# Side-chain changes in an antibody Fv directed at the nucleoid-associated protein CFH43_00168

Target, CFH43_00168 from Pseudomonadota: MKNMASMMKQAQQMQKNMQNLQAELEKHEITGSAAGNSVEVTMTCKHKITGLKIDASVVDADDIETLEDLITVAFNDAADKVETYVNTEVNKVTGGMNIPGLG

Starting Fv: VH: EVQLLESGGGLVQPGGSLRLSCAASGFIIFFGSTTWVRQAPGKGLEWVSSISGTRGSTYYADSVKGRFTISRDNSKNTLYLQMNSLRAEDTAVYYCAKRDDRNILNPGLELWGRGTLVTVSS VL: DIQMTQSPSSLSASVGDRVTITCRASQSVLFFLNWYQQKPGKAPKLLIYAANNLQSGVPSRFSGSGSGTDFTLTISSLQPEDFATYYCQQVLQWPVTFGQGTKLEIK

The site combines a helical stretch from Met8 to Leu25, a loop bearing Lys46 and His47, a helical face from Phe75 to Glu83, and the C-terminal tail from Met97 to Gly103. Residues marked HC or LC belong to the antibody's heavy or light chain, each numbered sequentially, and unmarked residues belong to the target. All structures and binding outcomes here are computed, not measured in the laboratory. Each variant is built on and compared with the current lead, initially the starting Fv.

## Variant 1

HC F30M/S52F/R102G with LC L92F is predicted to improve binding and becomes the current lead. In CDR-L3, LC Phe92 packs on Met97 and Ile99, which leucine only brushed, while HC Phe52 in CDR-H2 settles against Gly103. HC Gly102 in CDR-H3 gives up Lys46 but keeps its backbone hydrogen bond to Gln22, and HC Arg99 gains one to the Gly103 backbone. Fuller coverage of the tail may explain the gain, although no change is isolated.

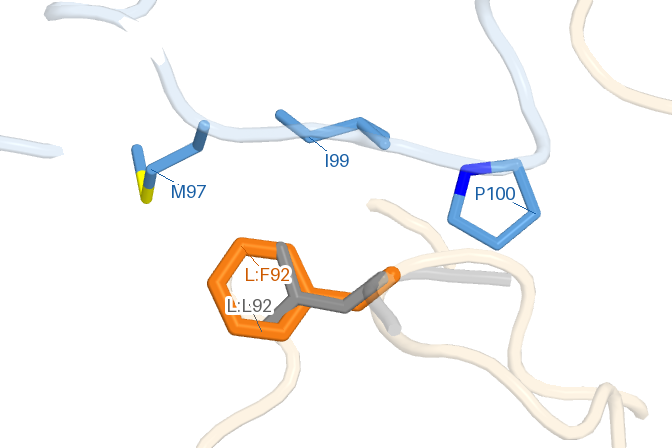
LC L92F beside Met97, Ile99 and Pro100, with the old side chain gray, the new one orange and target residues blue. These views use one predicted model apiece and draw its polar contacts as dashes; the text follows the consensus of the predictions, so the two can differ.

## Variant 2

After HC N103Y with LC L30F/A50P/V91P, the modelled interface is plausibly less stable. LC Val91 in CDR-L3 forms a backbone hydrogen bond with Gly101, which proline, lacking an amide hydrogen, does not retain. LC Phe30 in CDR-L1 trades Met14 for Met97, and new packing of HC Tyr103 on Gln22 apparently does not compensate.

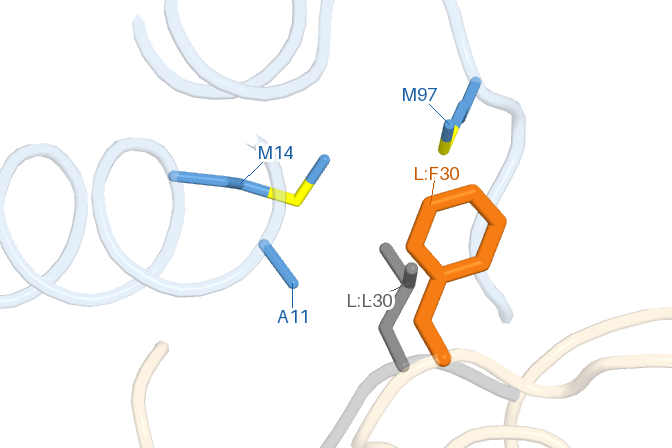
LC L30F with Ala11, Met14 and Met97.

## Variant 3

HC T54L/G102H with LC L30H/A50D appears to compromise predicted binding severely. In CDR-H2, HC Leu54 packs on Ala79 and Asp80 but lacks the threonine hydroxyl that bonded to Glu83. The more polar LC His30 leaves Ala11 and Met14. These losses may outweigh the new hydrogen bonds from HC His102 to Lys46.

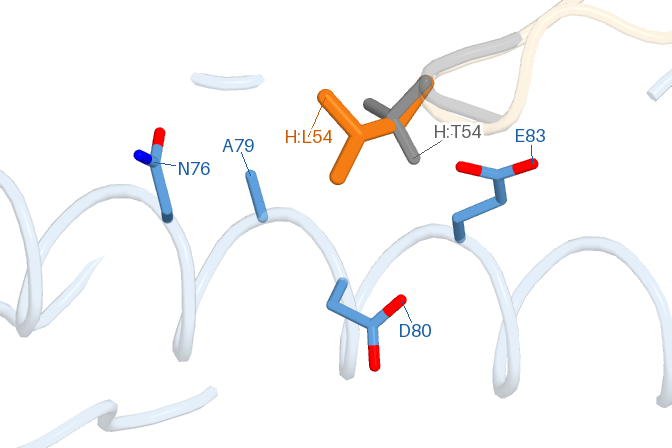
HC T54L with Asn76, Ala79, Asp80 and Glu83.

## Variant 4

HC F31N/G53A/N103T is computed to be unfavorable for binding. HC Phe31 in CDR-H1 covers His47, Phe75 and Ala79, whereas asparagine reaches only His47, suggesting that a small amide suits this largely nonpolar patch poorly. The other two positions remain peripheral.

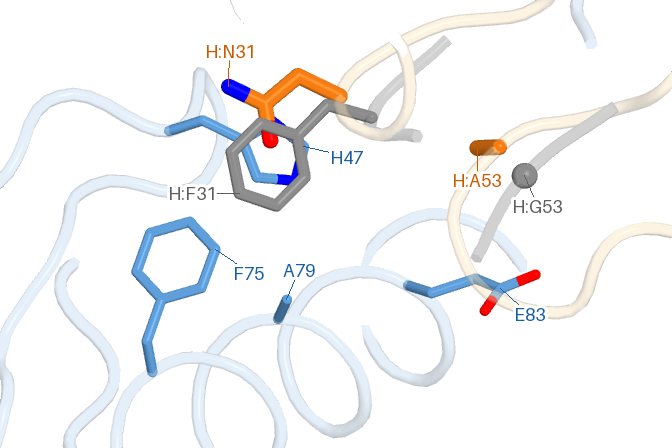
HC F31N/G53A with His47, Phe75, Ala79 and Glu83.

## Variant 5

With LC F31S/F32L/V91A, predicted engagement falls below that of the current lead. The two CDR-L1 rings together cover Met14, Gln15, Met18, Ile99 and Leu102, and their smaller replacements keep only Ile99. LC Ala91 also loses the bond to Gly101, so both helix and tail seem less well held.

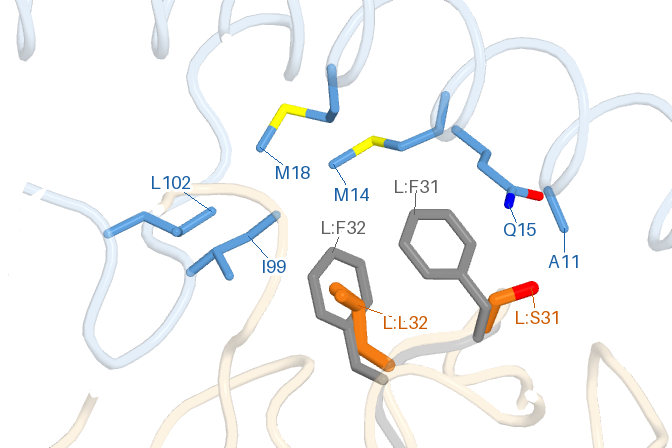
LC F31S/F32L with Ala11, Met14, Gln15, Met18, Ile99 and Leu102.

## Variant 6

The predicted effect of HC F31G/F52Y with LC A50S is a reduction in binding. HC Tyr52 stays on Gly103 and adds a hydrogen bond to Asn87. HC Gly31, however, has no side chain to cover His47, Phe75 and Ala79, a likely cost.

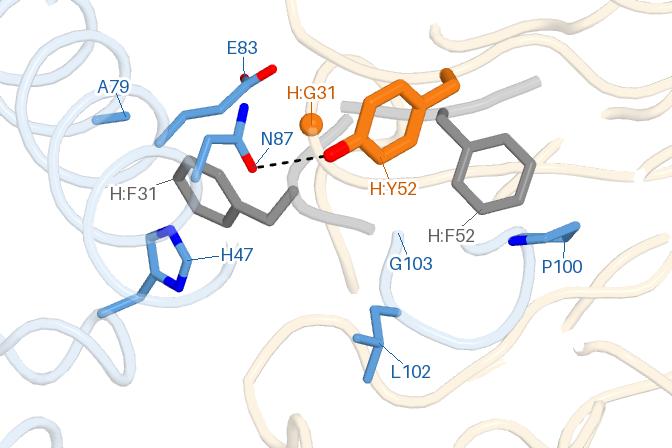
HC F31G/F52Y with His47, Ala79, Glu83, Asn87 and the tail.

## Variant 7

HC F31Y/F52H/L105F/P107G plausibly makes the modelled interface less stable. HC Tyr31 preserves the contacts of phenylalanine, but HC His52 and HC Gly107 slacken their hold on Gly103 and Gly101. In CDR-H3, HC Phe105 keeps Met18 while exchanging Gln19 and Gln22 for Gln15. The cost may be spread across several positions.

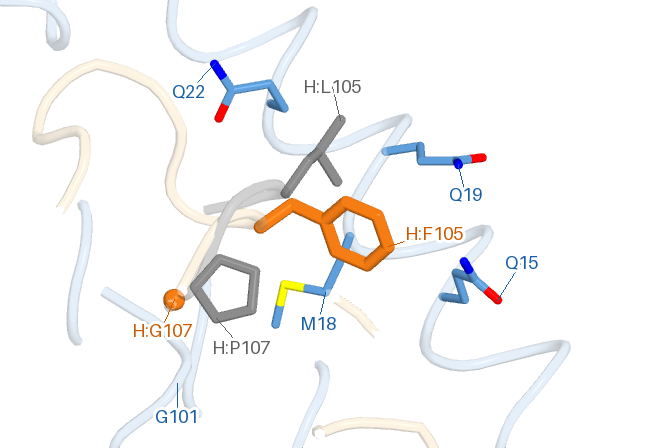
HC L105F/P107G with Gln15, Met18, Gln19, Gln22 and Gly101.

## Variant 8

HC F52S/R99T/I104P with LC F92L appears to weaken binding in the prediction. HC Ile104 in CDR-H3 packs on Met18, Leu21, Gln22 and Leu25 and bonds to Gln22 through its backbone; proline turns to Val86 and Gly103 instead. HC Thr99 loses arginine's hydrogen bonds to the tail backbone, and the two reversions shed further tail packing.

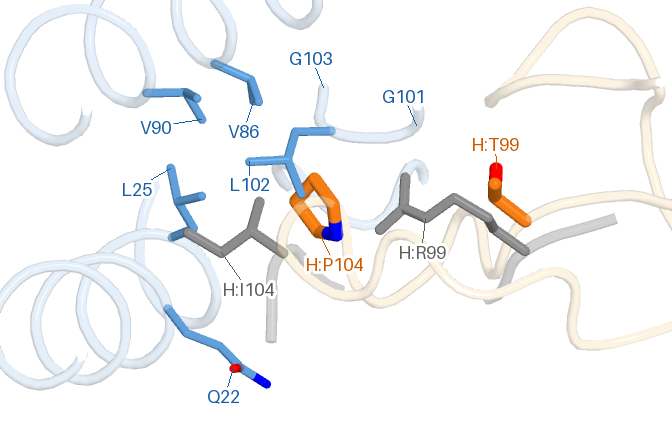
HC R99T/I104P with Gln22, Leu25, Val86, Val90 and the tail.

## Variant 9

For HC F31M/Y59F/L105F/P107K, the expected effect on binding is unfavorable. HC Met31 retains all the partners of phenylalanine, and HC Lys107 leaves Gly101 for Ile99 and the Pro100 backbone. HC Phe105 loses Met18 and Gln22, while HC Phe52 and HC Arg99 release Gly103. The ring at HC position 105 may fit the helix less well than leucine.

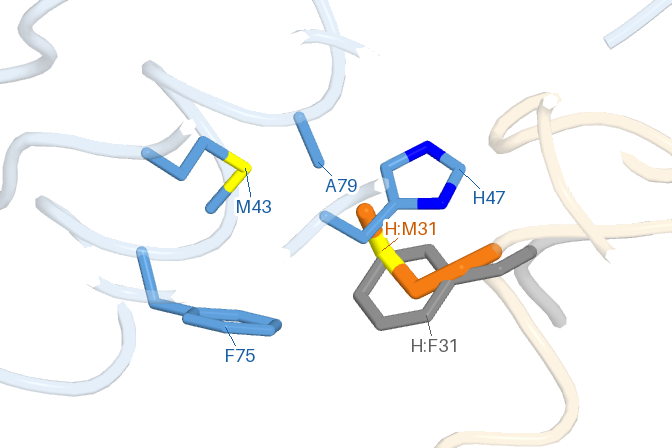
HC F31M with Met43, His47, Phe75 and Ala79.

## Variant 10

HC I104P with LC L30M/Q93E reduces modelled engagement. Proline retains Leu25 but again abandons Met18, Leu21 and Gln22, and the backbone bonds from HC Gly102 to Gln22 and LC Val91 to Gly101 disappear. LC Met30 adds Met97 and LC Glu93 stays marginal, leaving proline the likeliest cause.

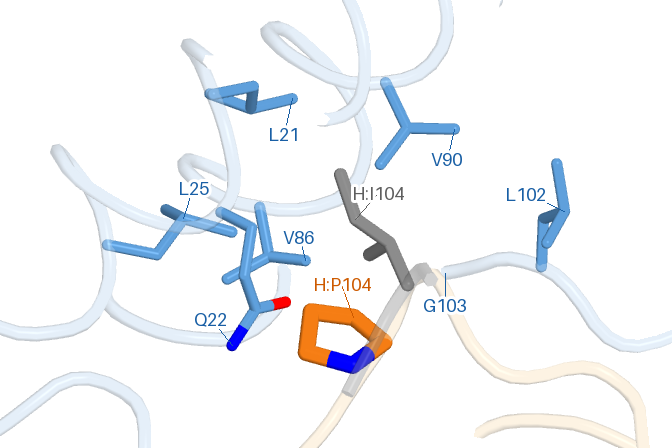
HC I104P with Leu21, Gln22, Leu25, Val86, Val90, Leu102 and Gly103.

## Variant 11

The effect of HC P107L with LC S28T/F92I on predicted binding is about neutral, and the current lead stays. HC Leu107 moves from Gly101 to Leu102, and LC Ile92 keeps Met97 but not Ile99. HC Arg99 and LC Val91 lose tail hydrogen bonds, perhaps offset by new packing that includes HC Ile104 on Val90.

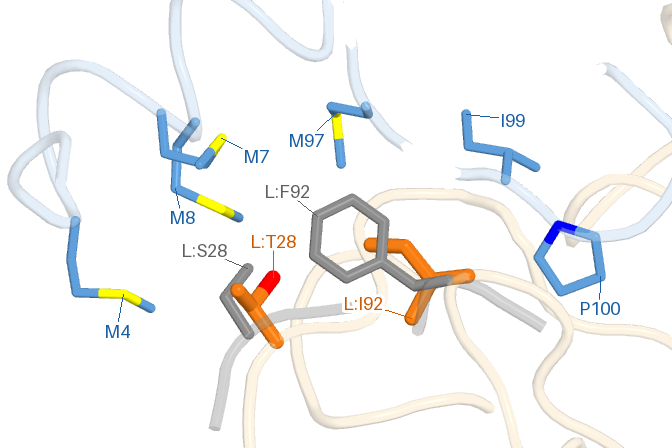
LC S28T/F92I with Met4, Met7, Met8, Met97, Ile99 and Pro100.

## Variant 12

Following HC M30L/T54S/I104L with LC F92L, the computed interface is plausibly less stable. HC Ser54 keeps a hydroxyl and bonds to Asp80 and Glu83. HC Leu104 gains Val90 but stops packing on Gln22 and Leu25, hinting that side-chain branching matters here. LC Leu92 also loosens from the tail.

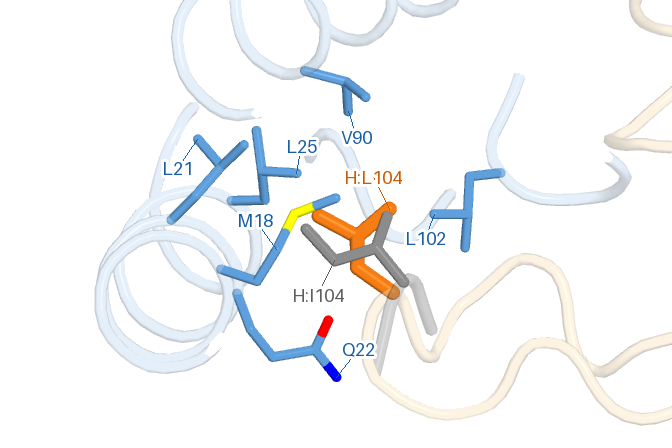
HC I104L with Met18, Leu21, Gln22, Leu25, Val90 and Leu102.

## Variant 13

HC F52Q/L105Q/P107S with LC F92I appears neutral for predicted binding and is not carried forward. HC Gln105 reproduces leucine's packing on Met18, Gln19 and Gln22, so this partly polar surface seems to accept an amide. HC Gln52 bonds to the Gly101 backbone, possibly making up for the packing that HC Ser107 loses there.

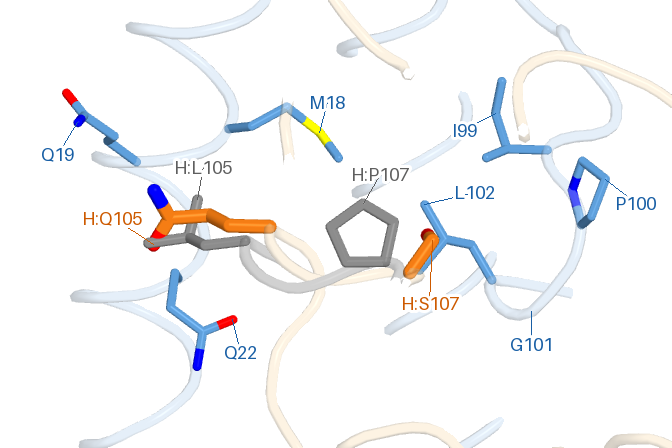
HC L105Q/P107S with Met18, Gln19, Gln22 and the tail.

## Variant 14

HC F52S/T54S/I104P with LC F92L is computed to be strongly unfavorable. HC Pro104 again leaves the Met18 to Leu25 face, HC Ser52 loses Gly103, and the backbone bonds to Gln22 and Gly101 are lost. HC Ser54 still bonds to Asp80 and Glu83. The contacts do not clearly explain why the drop exceeds that of variant 8.

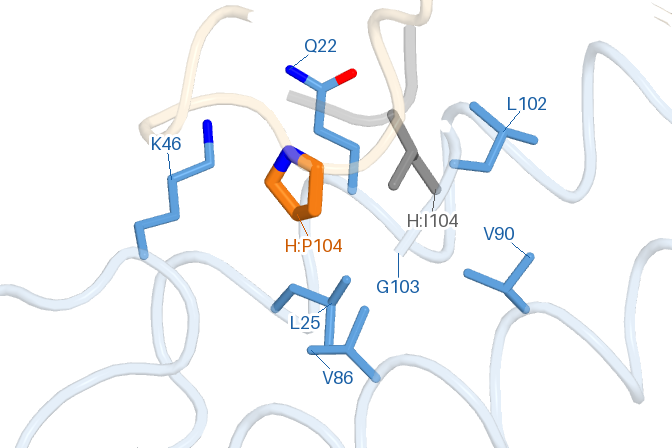
HC I104P with Gln22, Leu25, Lys46, Val86, Val90, Leu102 and Gly103.

## Variant 15

HC F31T/R55Y/L105H with LC F92W sharply reduces predicted engagement. The Fv shifts on the target: HC Thr31 only grazes His47, HC His105 trades its helix packing for a backbone bond to Gln15, and HC Thr54 loses Glu83. The bulky LC Trp92 reaches Met7 and HC Tyr55 meets Asn87, but the shift obscures individual contributions.

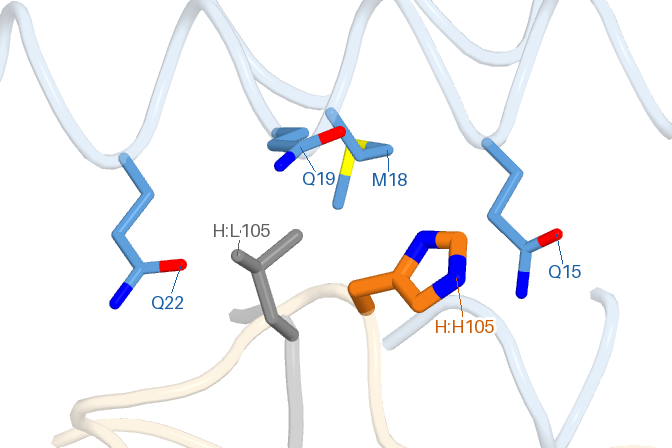
HC L105H with Gln15, Met18, Gln19 and Gln22.

## Variant 16

The predicted effect of HC G102L with LC L30M/V91G/V96I is weaker binding. HC Leu102 adds packing on Lys46, LC Met30 adds Met97, and LC Ile96 stays on Pro100. LC Gly91, like proline and alanine before it, loses Gly101, suggesting that the valine side chain helps position this backbone contact.

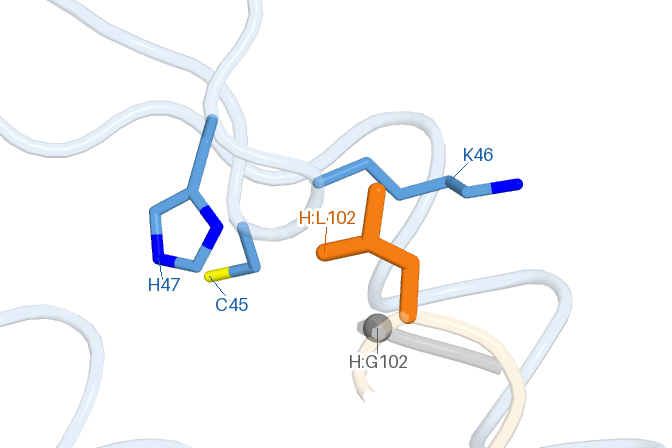
HC G102L with Cys45, Lys46 and His47.

## Variant 17

After HC F31L/D101P with LC F92G, the modelled interface is plausibly more stable, and this variant becomes the current lead. HC Leu31 keeps His47 and Phe75, while HC Ile28 gains Phe75 and HC Thr54 packs on Ala79 and Asp80. HC Pro101 replaces an aspartate with no steady contact and may stiffen CDR-H3. LC Gly92 gives up packing on Met97 and Ile99, so the ring there is evidently dispensable in this combination. No single change can be credited.

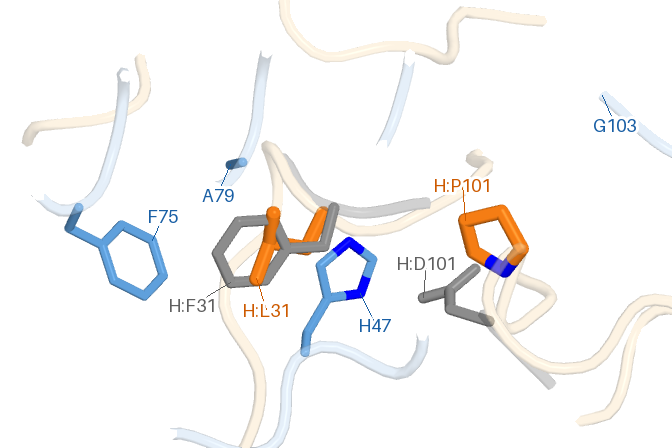
HC F31L/D101P with His47, Phe75, Ala79 and Gly103.

## Variant 18

HC Y59G/I104F with LC F32L/G92V appears to compromise predicted binding severely. HC Phe104 reaches Val86 but loses Met18, Leu21 and Val90, as though the ring were too large for isoleucine's place. LC Leu32 loses Met14, and HC Ser33 and HC Phe52 release Gly103. The other two changed positions make little contact before or after.

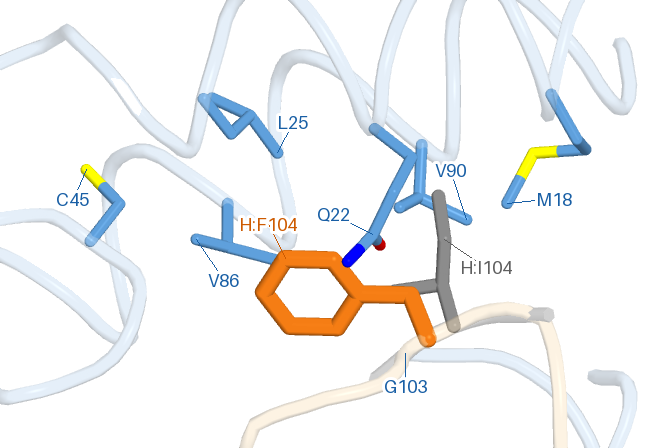
HC I104F with Met18, Gln22, Leu25, Cys45, Val86, Val90 and Gly103.

## The final design and what the target favors

Variant 17 is the best design overall, with a confidently modelled interface and better predicted binding than the start. It carries HC F30M/F31L/S52F/D101P/R102G and LC L92G.

Final Fv: VH: EVQLLESGGGLVQPGGSLRLSCAASGFIIMLGSTTWVRQAPGKGLEWVSSIFGTRGSTYYADSVKGRFTISRDNSKNTLYLQMNSLRAEDTAVYYCAKRDPGNILNPGLELWGRGTLVTVSS VL: DIQMTQSPSSLSASVGDRVTITCRASQSVLFFLNWYQQKPGKAPKLLIYAANNLQSGVPSRFSGSGSGTDFTLTISSLQPEDFATYYCQQVGQWPVTFGQGTKLEIK

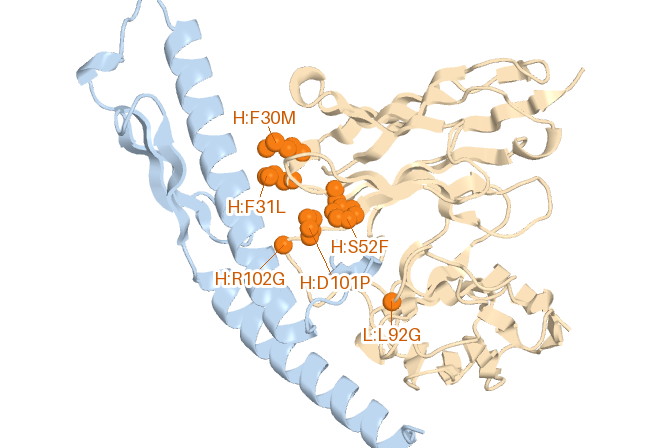
The final complex, with the target pale blue, the Fv pale orange and side chains that differ from the start as orange spheres.

Because every variant combines changes, preferences at single positions are inferences. On the N-terminal helix, the predictions favor HC Ile104 against Met18, Leu21, Gln22 and Leu25, leucine or perhaps glutamine at HC position 105, and nonpolar cover from LC Leu30, LC Phe31 and LC Phe32. They favor a hydrophobic residue, best represented by HC Leu31, on His47 and Phe75, and the hydroxyl of HC Thr54 beside Asp80 and Glu83.

The tail is held through its backbone by HC Arg99 and LC Val91, with HC Phe52 on Gly103 and LC Trp94 and LC Val96 on Pro100. HC position 107 and LC position 92 seem more permissive. The predictions disfavor replacing HC Ile104 or LC Val91, shrinking the CDR-L1 rings, placing small or polar residues at HC position 31, and placing rings at HC position 105. New peripheral contacts generally do not make up for losses at these positions.